Side chains at the interface between an antibody and NifW

The surface covered by this antibody is mostly helical, with small and aromatic side chains set among charged and polar ones, and with loops at its margins. It belongs to NifW, the nitrogenase-stabilizing/protective protein of Xanthobacter.

Target sequence: MSIIDKLKSLHSAEEFFEVLQVEYQPEVLQVLRLHILRRMGQYLVSAEFDGMSEEEIYSAAQTMLGQAYADFIASNPMAERVFKVLKEHDPNRPAAPAAKPAFVQLGSLKTGS

Starting antibody Fv: VH: QVQLVQSGAEVKKPGSSVKVSCKASGYDFGLYFMHWVRQAPGQGLEWIGVIFPKAGFLAYNQKFKGRATITADKSTSTAYMELSSLRSEDTAVYYCARLKPSIDIDDRLFDVWGQGTLVTVSS VL: QIQLTQSPSSLSASVGDRVTITCSASSSVSAMYWYQQKPGKAPKAWIYKTSTLFSGVPSRFSGSGSGTDYTLTISSLQPEDFATYYCQQLTVPPFTFGGGTKVEIK

Structure prediction before any mutation:
């Protein structure tokens, strides 16, 4: 299955972050979920990937997701406020349960293992 | 008021590394993208990569993957671009350029540029 | 990656001339961005979102196009307009620039 077909099959914002290995804070993403889905959906419909390798497409999609996340944090006061609160908490506290594993072993997806 | 001030020109030998700095002032450094772009003498512009300092997001042009390292120090409002394993074809003016995040994806541009840093790689 | 081909690569024109620069993308893009660069200086934002002039850009400049074909037009060339103009796409990483169009005095 091509990376494009995989990306087009995703139904949640979290799946995009996990498949594309982009770091996120779950509490921030809850505020941004719909905006992320709209941005990535528009990208996948309008962009032309002809002549790109699977690795190039993965890298491009990863870039677009990270840009979308940053765009909505910077332009959404509620998301920015949540992001600031999380940064002020002790980062040495036990990490939130990895129910949405930010560190899923996605190298196997990228390498076509 | 918004300014990007880059480090001075560098002369390097092939196989070495260079680290260019870009100090930002007059805006919230963490909330803007910082891109790196280079221009070889008499040539066009080439995108190297981007950082969004607040969220730690990084992306690179595949051409530079493994050689370019982009970082940022929010406490000094400074972005860095390090290029390793230098070759003569890496001789260029290196620019940092700011991009404002926007809900409207087309509402983007590199609106503020640093003055450029000439890196000369000579054997 | 998306290649941007600017035409012409250079041109000579007189003050008062109408100048048109084209930028052709190898694949459809959502918008085109333009920069002006003078020798020894960093590029300056000039036109974004295809047709929106950046702050301080004179109204004799305009941008248009869609899909793969975009233009920058100067309705009446002025002495300060002699520079190199670059188009850029921000649709698909890696973000790419055109090769530039150098506008010279005749």
């Amino acid at each position: 299955m091509s990376i494009i077909d995989k990306l087009k099959s995703l139904h949640s914002a979290e799946e995009f972050f996990e498949v594309l290995q982009v770091e996120y804070q779950p509490e921030v993403l809850q505020v941004l979920r719909l905006h992320i889905l709209r941005r990535m959906g528009q990208y996948l419909v309008s962009a032309e990937f002809d002549g790109m390798s699977e690795e190039e497409i993965y890298s491009a999609a990863q870039t677009m997701l990270g840009q979308a996340y940053a765009d909505f944090i910077a332009s959404n006061p509620m998301a920015e406020r949540v992001f600031k609160v999380l940064k002020e908490h002790d980062p040495n506290r036990p990490a939130a349960p990895a129910a949405k594993p930010a560190f899923v072993q996605l190298g196997s997806l990228k390498t076509g293992s | 008021q918004v300014q990007l001030v880059q480090s001075g020109a560098e002369v390097k030998k092939p196989g070495s590394s260079v680290k260019v700095s870009c100090k930002a002032s007059g805006y919230d450094f963490g909330l803007y993208f910082m891109h790196w772009v280079r221009q070889a003498p008499g040539q066009g512009l080439e995108w190297i990569g981007v950082i969004f300092p607040k969220a730690g997001f990084l992306a690179y042009n595949q051409k530079f993957k493994g050689r370019a390292t982009i970082t940022a120090d929010k406490s000094t409002s400074t972005a860095y671009m390090e290029l390793s394993s230098l070759r003569s074809e890496d001789t260029a003016v290196y620019y940092c350029a700011r991009l404002k995040p926007s809900i409207d994806i087309d509402d983007r541009l590199f609106d503020v540029w640093g003055q450029g840093t000439l890196v000369t790689v000579s054997s | 990656q998306i290649q941007l081909t600017q035409s012409p690569s250079s041109l000579s024109a007189s003050v008062g001339d109408r100048v048109t620069i084209t930028c052709s993308a190898s694949s459809s893009v959502s918008a085109m961005y333009w920069y002006q660069q003078k020798p020894g200086k960093a590029p300056k934002a000039w036109i974004y979102k295809t047709s929106t002039l950046f702050s301080g850009v004179p109204s004799r400049f305009s941008g248009s196009g869609s899909g793969t074909d975009y233009t920058l037009t100067i309705s009446s060339l002025q002495p300060e307009d002699f520079a190199t103009y670059y188009c850029q796409q921000l649709t698909v990483p890696p973000f790419t620039f055109g090769g530039g169009t150098k506008v010279e005095i005749k």

Antibody residues are marked HC for the heavy chain or LC for the light chain, and unmarked residues belong to NifW. Numbering is sequential along each chain. All structures and outcomes described here are computed predictions rather than measurements. Each variant is made from the best design so far, called the template, which at first is the starting Fv.

The first variant is HC F57->V + HC I103->R. HC F57 rests on T63 and G66, while HC I103 lies against F72 and S75 and hydrogen-bonds to R39 through the backbone. When the pair is modeled, the complex is destabilized, and the edits are dropped. No reliable binding geometry emerges. Valine may cover too little of the helix, or arginine may be repelled by R39.

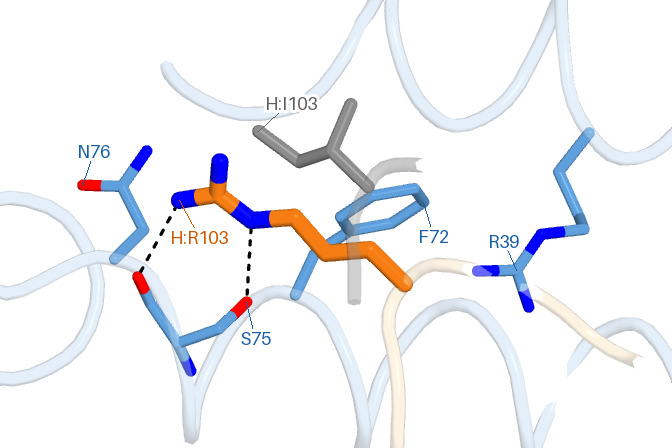
HC I103->R is shown near R39, F72, S75 and N76, with the old side chain gray, the new one orange and the target residues blue. The close-ups each come from a single predicted structure, whose polar contacts are dashed; the text goes by what most predictions agree on, which may be fewer bonds.

HC P101->K + HC S102->K alters CDR-H3, where the proline contacts D71 and A74 and the serine makes backbone hydrogen bonds with R39 and D71. The predicted verdict is destabilizing for binding, so the template stands. The new contacts are uncertain, but two long, flexible lysines may fit poorly where compact residues sat, despite the nearby acid.

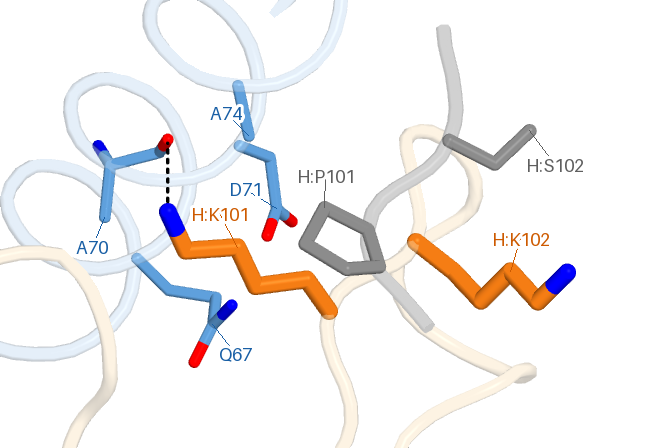
HC P101->K + HC S102->K is shown with target Q67, A70, D71 and A74.

HC F52->S removes a CDR-H2 ring that lies on A70. Set against the template, its predicted binding is inferior, and the phenylalanine stays. The antibody cannot be placed with confidence, though a small hydroxyl side chain is plausibly a poor cover for alanine's methyl group.

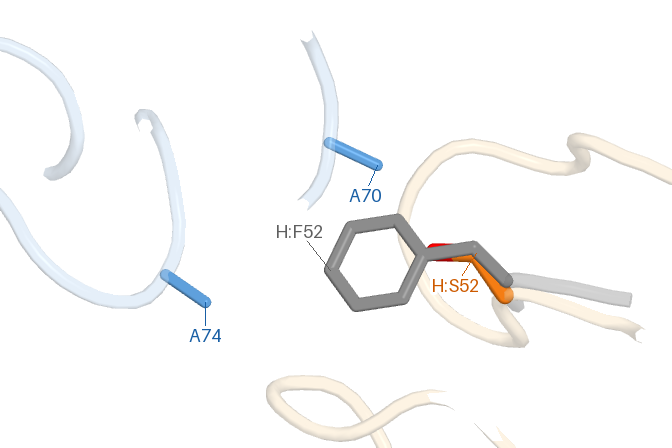
HC F52->S is shown with target A70 and A74.

HC F52->I + HC R108->N replaces the same ring on A70, along with a CDR-H3 arginine that forms a salt bridge with D71. When these edits are modeled, the complex is destabilized, and neither is kept. Without a dependable structure, loss of the flat ring and loss of the charge pair both remain possible causes.

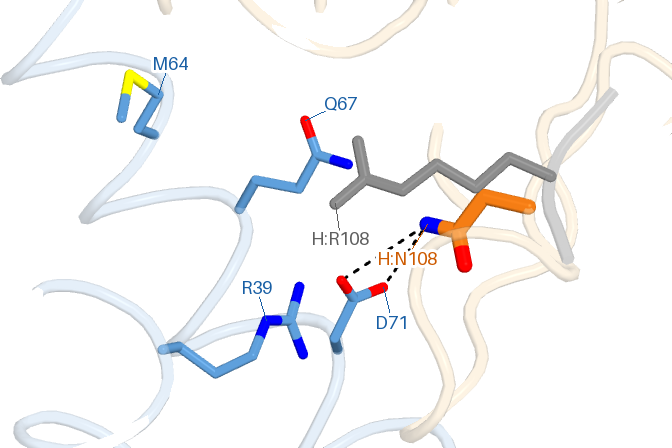
HC R108->N is shown with target R39, M64, Q67 and D71.

HC I103->E + LC F95->Y changes the isoleucine beside R39, F72 and S75, and a CDR-L3 phenylalanine that leans on Q67. The predicted verdict is strongly stabilizing, and this variant becomes the template. LC Y95 hydrogen-bonds to Q67, while HC E103 retains the backbone bond to R39 and the contact with F72. The antibody also shifts, bringing HC I105 onto Y43, LC V92 onto F49, and LC S28 into a backbone hydrogen bond with E48. The added hydroxyl probably suits the glutamine amide, and glutamate may complement the positive R39, but neither edit can be credited alone.

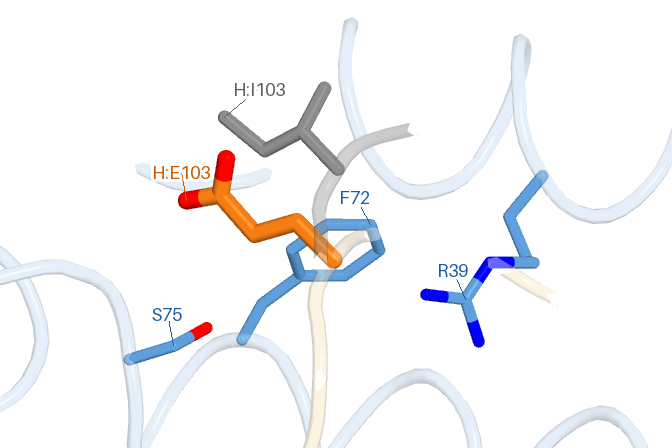
HC I103->E is shown with target R39, F72 and S75.

HC F52->S is now made in the new template, where the ring spans both A70 and A74. Its predicted binding proves inferior, and the edit is set aside. Serine only grazes A70, the antibody moves, and HC A55 loses contact with F83. The ring's bulk appears to help seat the surrounding loop.

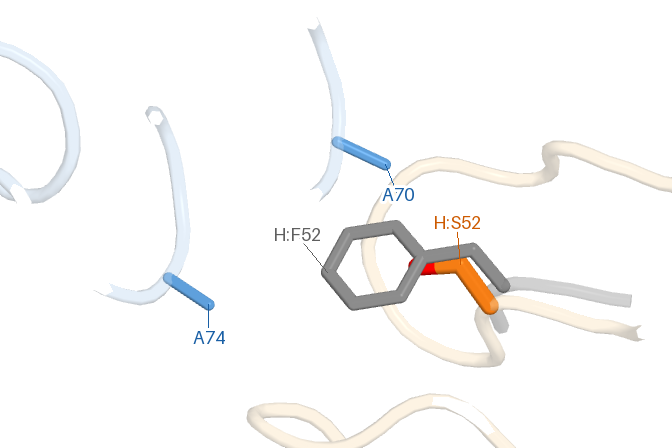
HC F52->S is shown beside target A70 and A74.

In HC F33->I + HC R108->F, the original CDR-H1 phenylalanine covers Q67, A70 and D71, and the arginine, in this template, hydrogen-bonds to Y43 close to the like-charged R39. When the pair is modeled, the complex is greatly destabilized, so both residues stay as they were. The variant has no trustworthy placement. Any relief of charge repulsion is presumably outweighed by losing the ring's packing, the hydrogen bond, or both.

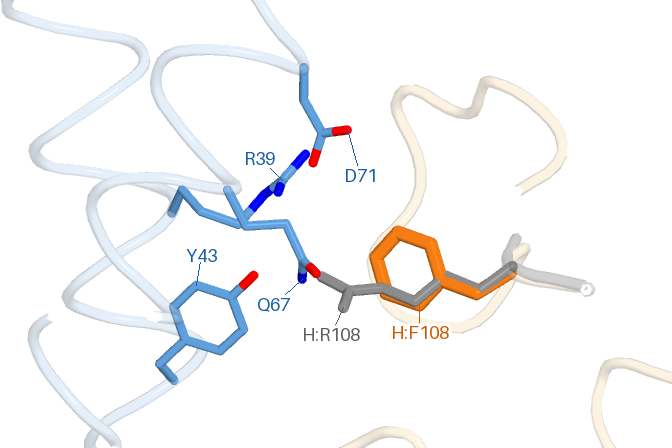
HC R108->F is overlaid on the template's pose, with target R39, Y43, Q67 and D71.

HC F52->I, this time alone, puts a branched aliphatic group in place of the ring on A70 and A74. The computed verdict is destabilizing, and the template is unchanged. Isoleucine reaches A70 but not A74, and both the salt bridge from HC K54 to E80 and the contact of HC A55 with F83 disappear. Taken with the serine variants, this suggests that the position needs a broad side chain as well as a hydrophobic one.

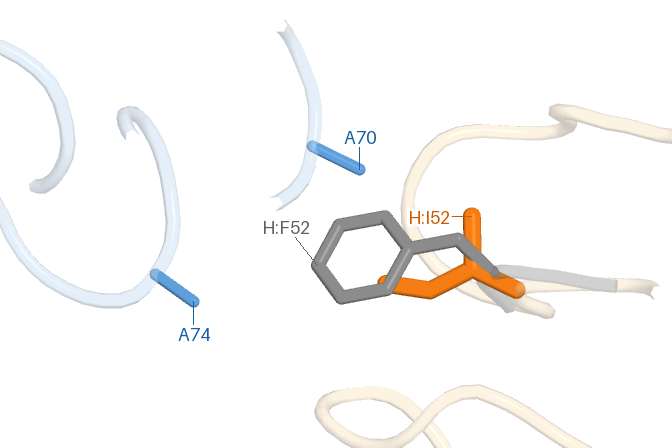
HC F52->I is shown with target A70 and A74.

HC L58->I moves the branch point of a CDR-H2 side chain that only brushes A99 and K100, toward the target's C-terminus. Set against the template, its predicted binding is superior, and the edit is carried forward. Isoleucine makes no persistent contact with NifW, so the contacts do not explain the gain.

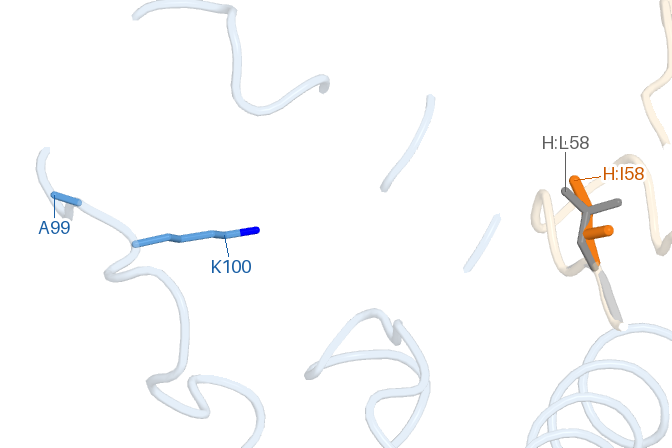
HC L58->I is shown with target A99 and K100.

HC L31->D + HC F33->W edits CDR-H1, where the leucine scarcely reaches A74 and the phenylalanine covers Q67, A70 and D71. When the pair is modeled, the stability of the complex is essentially unaffected, and the template is retained. Tryptophan still covers Q67 and A70 and hydrogen-bonds to D71, but HC D31 sits near the like-charged E80, and HC S102 loses its backbone bond to R39. Gains and losses may cancel.

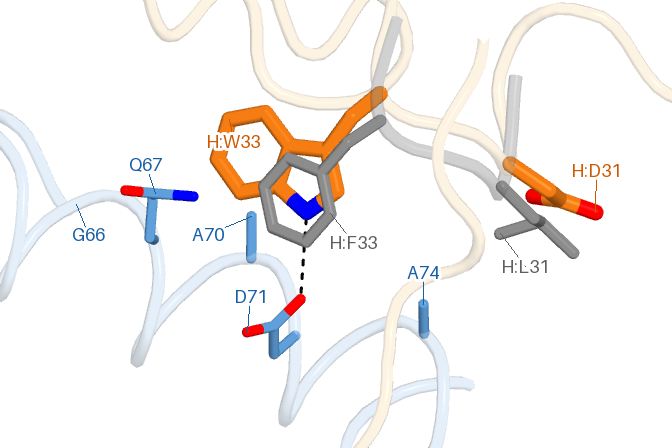
HC L31->D + HC F33->W is shown with target G66, Q67, A70, D71 and A74.

HC E103->A + LC P93->L replaces the glutamate that meets R39, F72 and S75, and a CDR-L3 proline nestled against A60, T63 and M64. The predicted verdict is strongly destabilizing, and the variant is discarded. Its contacts cannot be assigned reliably. Leucine may crowd the helix or loosen a loop that proline holds rigid, while alanine gives up both reach and charge.

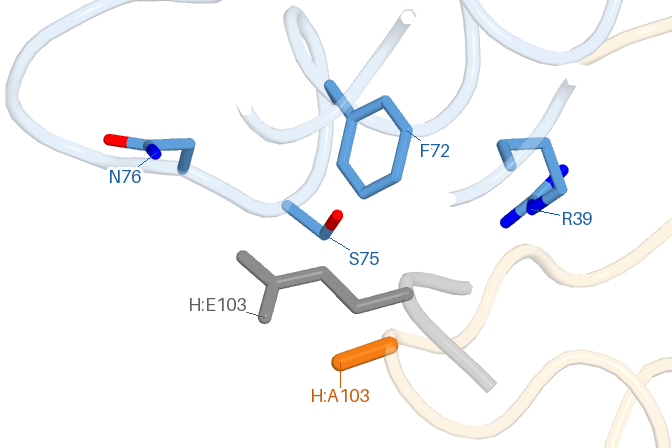
HC E103->A is overlaid on the template's pose, with target R39, F72, S75 and N76.

HC F57->Y adds a hydroxyl to the ring lying across T63, G66 and Q67. Compared with the template, its predicted binding is far inferior, and phenylalanine is retained. No well-defined complex is obtained. Glycine lets a ring approach a helix closely, so there may be neither room nor a partner for the hydroxyl.

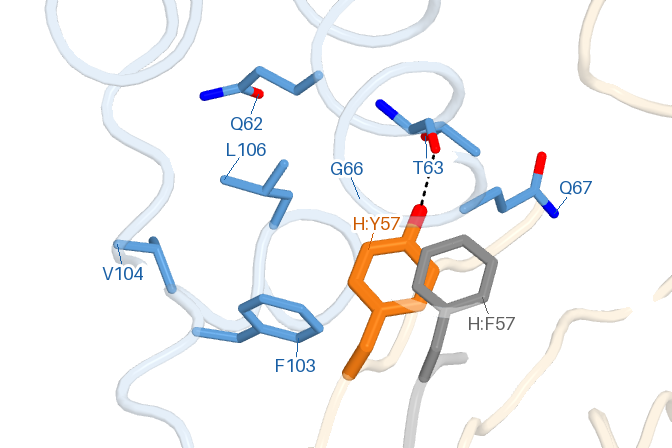
HC F57->Y is shown with target residues including Q62, T63, G66 and Q67.

HC A55->F + HC A59->L enlarges two CDR-H2 alanines, the first just within reach of F83 and the second resting on T63. When both are modeled, the complex is greatly destabilized, and the template stands. The binding geometry is unresolved, but one or both replacements may be too bulky for the space.

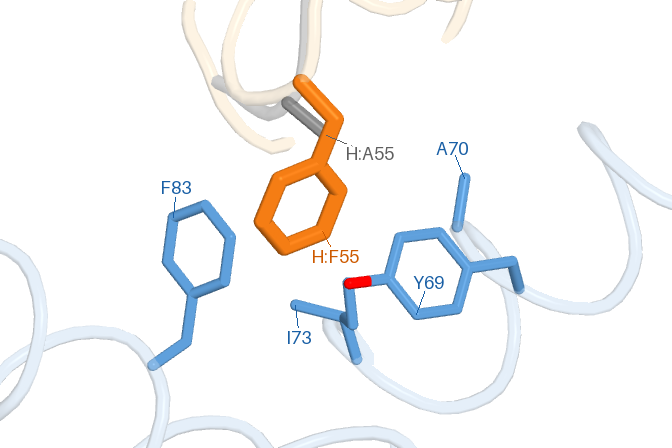
HC A55->F is overlaid on the template's pose, with target Y69, A70, I73 and F83.

HC A55->V + HC L99->R changes the same alanine at the edge of F83, together with a CDR-H3 leucine that has no consistent target contact. The predicted verdict is stabilizing, and both edits enter the template. Valine fits against Y69, I73 and F83, while arginine hydrogen-bonds to Q67 and forms a salt bridge with D71. In exchange, HC K54 loses its salt bridge with E80, HC P101 its contact with D71, and HC S102 its backbone bond to R39. Filling a hydrophobic patch and pairing an acid apparently outweigh these losses, although the share due to each edit is unknown.

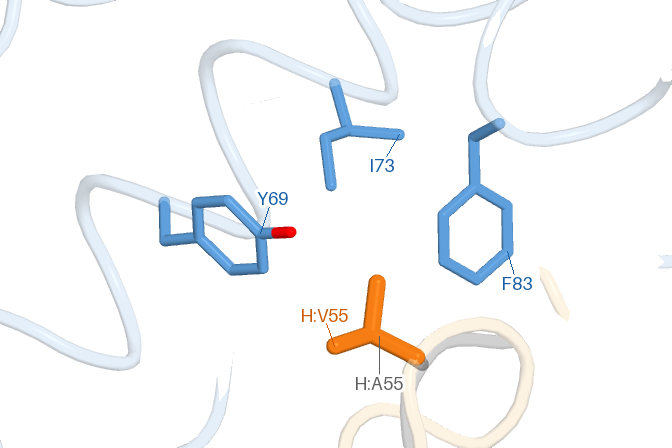
HC A55->V is shown with target Y69, I73 and F83.

HC K54->S + LC S28->A shortens a lysine that leans on F83 and trims a CDR-L1 serine that touches E48 and bonds to it through the backbone. Set against the template, its predicted binding is practically indistinguishable, and the edits are not adopted. HC S54 still contacts F83 and LC A28 keeps the backbone bond, which may explain the tolerance, even though HC V55 leaves I73 and HC Q62 loses a hydrogen bond to E55.

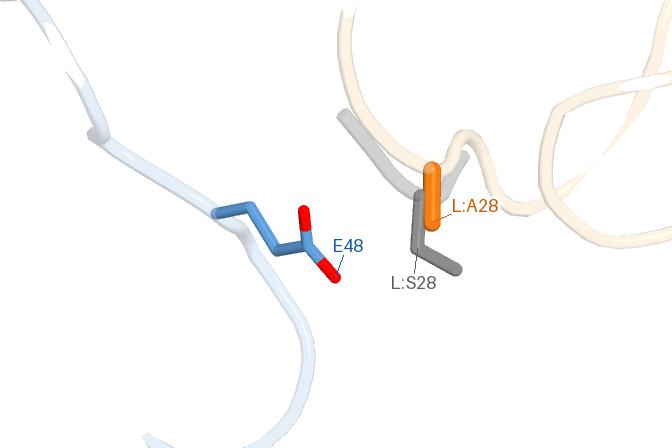
LC S28->A is shown with target E48.

The best design overall therefore carries HC A55->V + HC L58->I + HC L99->R + HC I103->E + LC F95->Y. Its interface is modeled with confidence, and its predicted binding is far better than that of the starting Fv.

Final sequence: VH: QVQLVQSGAEVKKPGSSVKVSCKASGYDFGLYFMHWVRQAPGQGLEWIGVIFPKVGFIAYNQKFKGRATITADKSTSTAYMELSSLRSEDTAVYYCARRKPSEDIDDRLFDVWGQGTLVTVSS VL: QIQLTQSPSSLSASVGDRVTITCSASSSVSAMYWYQQKPGKAPKAWIYKTSTLFSGVPSRFSGSGSGTDYTLTISSLQPEDFATYYCQQLTVPPYTFGGGTKVEIK

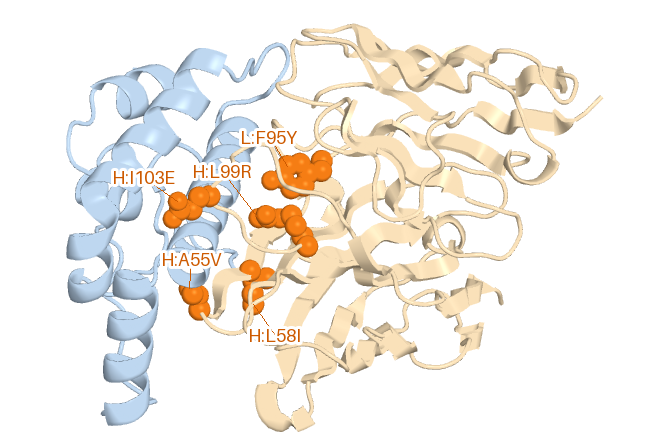
The whole final complex is shown with NifW pale blue, the antibody pale orange and the side chains that differ from the start as orange spheres.

On this face of NifW, the predictions favor aromatic rings along the helix from T63 to A74: phenylalanine at HC 52 and HC 57, and phenylalanine or possibly tryptophan at HC 33. Around these they favor compact nonpolar side chains, with HC V55 against Y69, I73 and F83, HC A59 on T63, LC P93 against A60, T63 and M64, and LC V92 beside F49 and M52. Isoleucine is preferred at HC 58, without a direct contact to explain it.

For the polar residues, the predictions favor matching partners: LC Y95 and HC R99 for Q67, HC R99 and HC R108 for D71, and HC E103 near R39, though the evidence for these comes from paired edits. HC 54 and LC 28 appear more tolerant. The predictions argue against shrinking HC F52 or adding a hydroxyl to HC F57. They also disfavor, at least in the combinations tried, lysines at HC 101 and HC 102, bulky residues at HC 55 and HC 59, and replacing HC R108 or LC P93.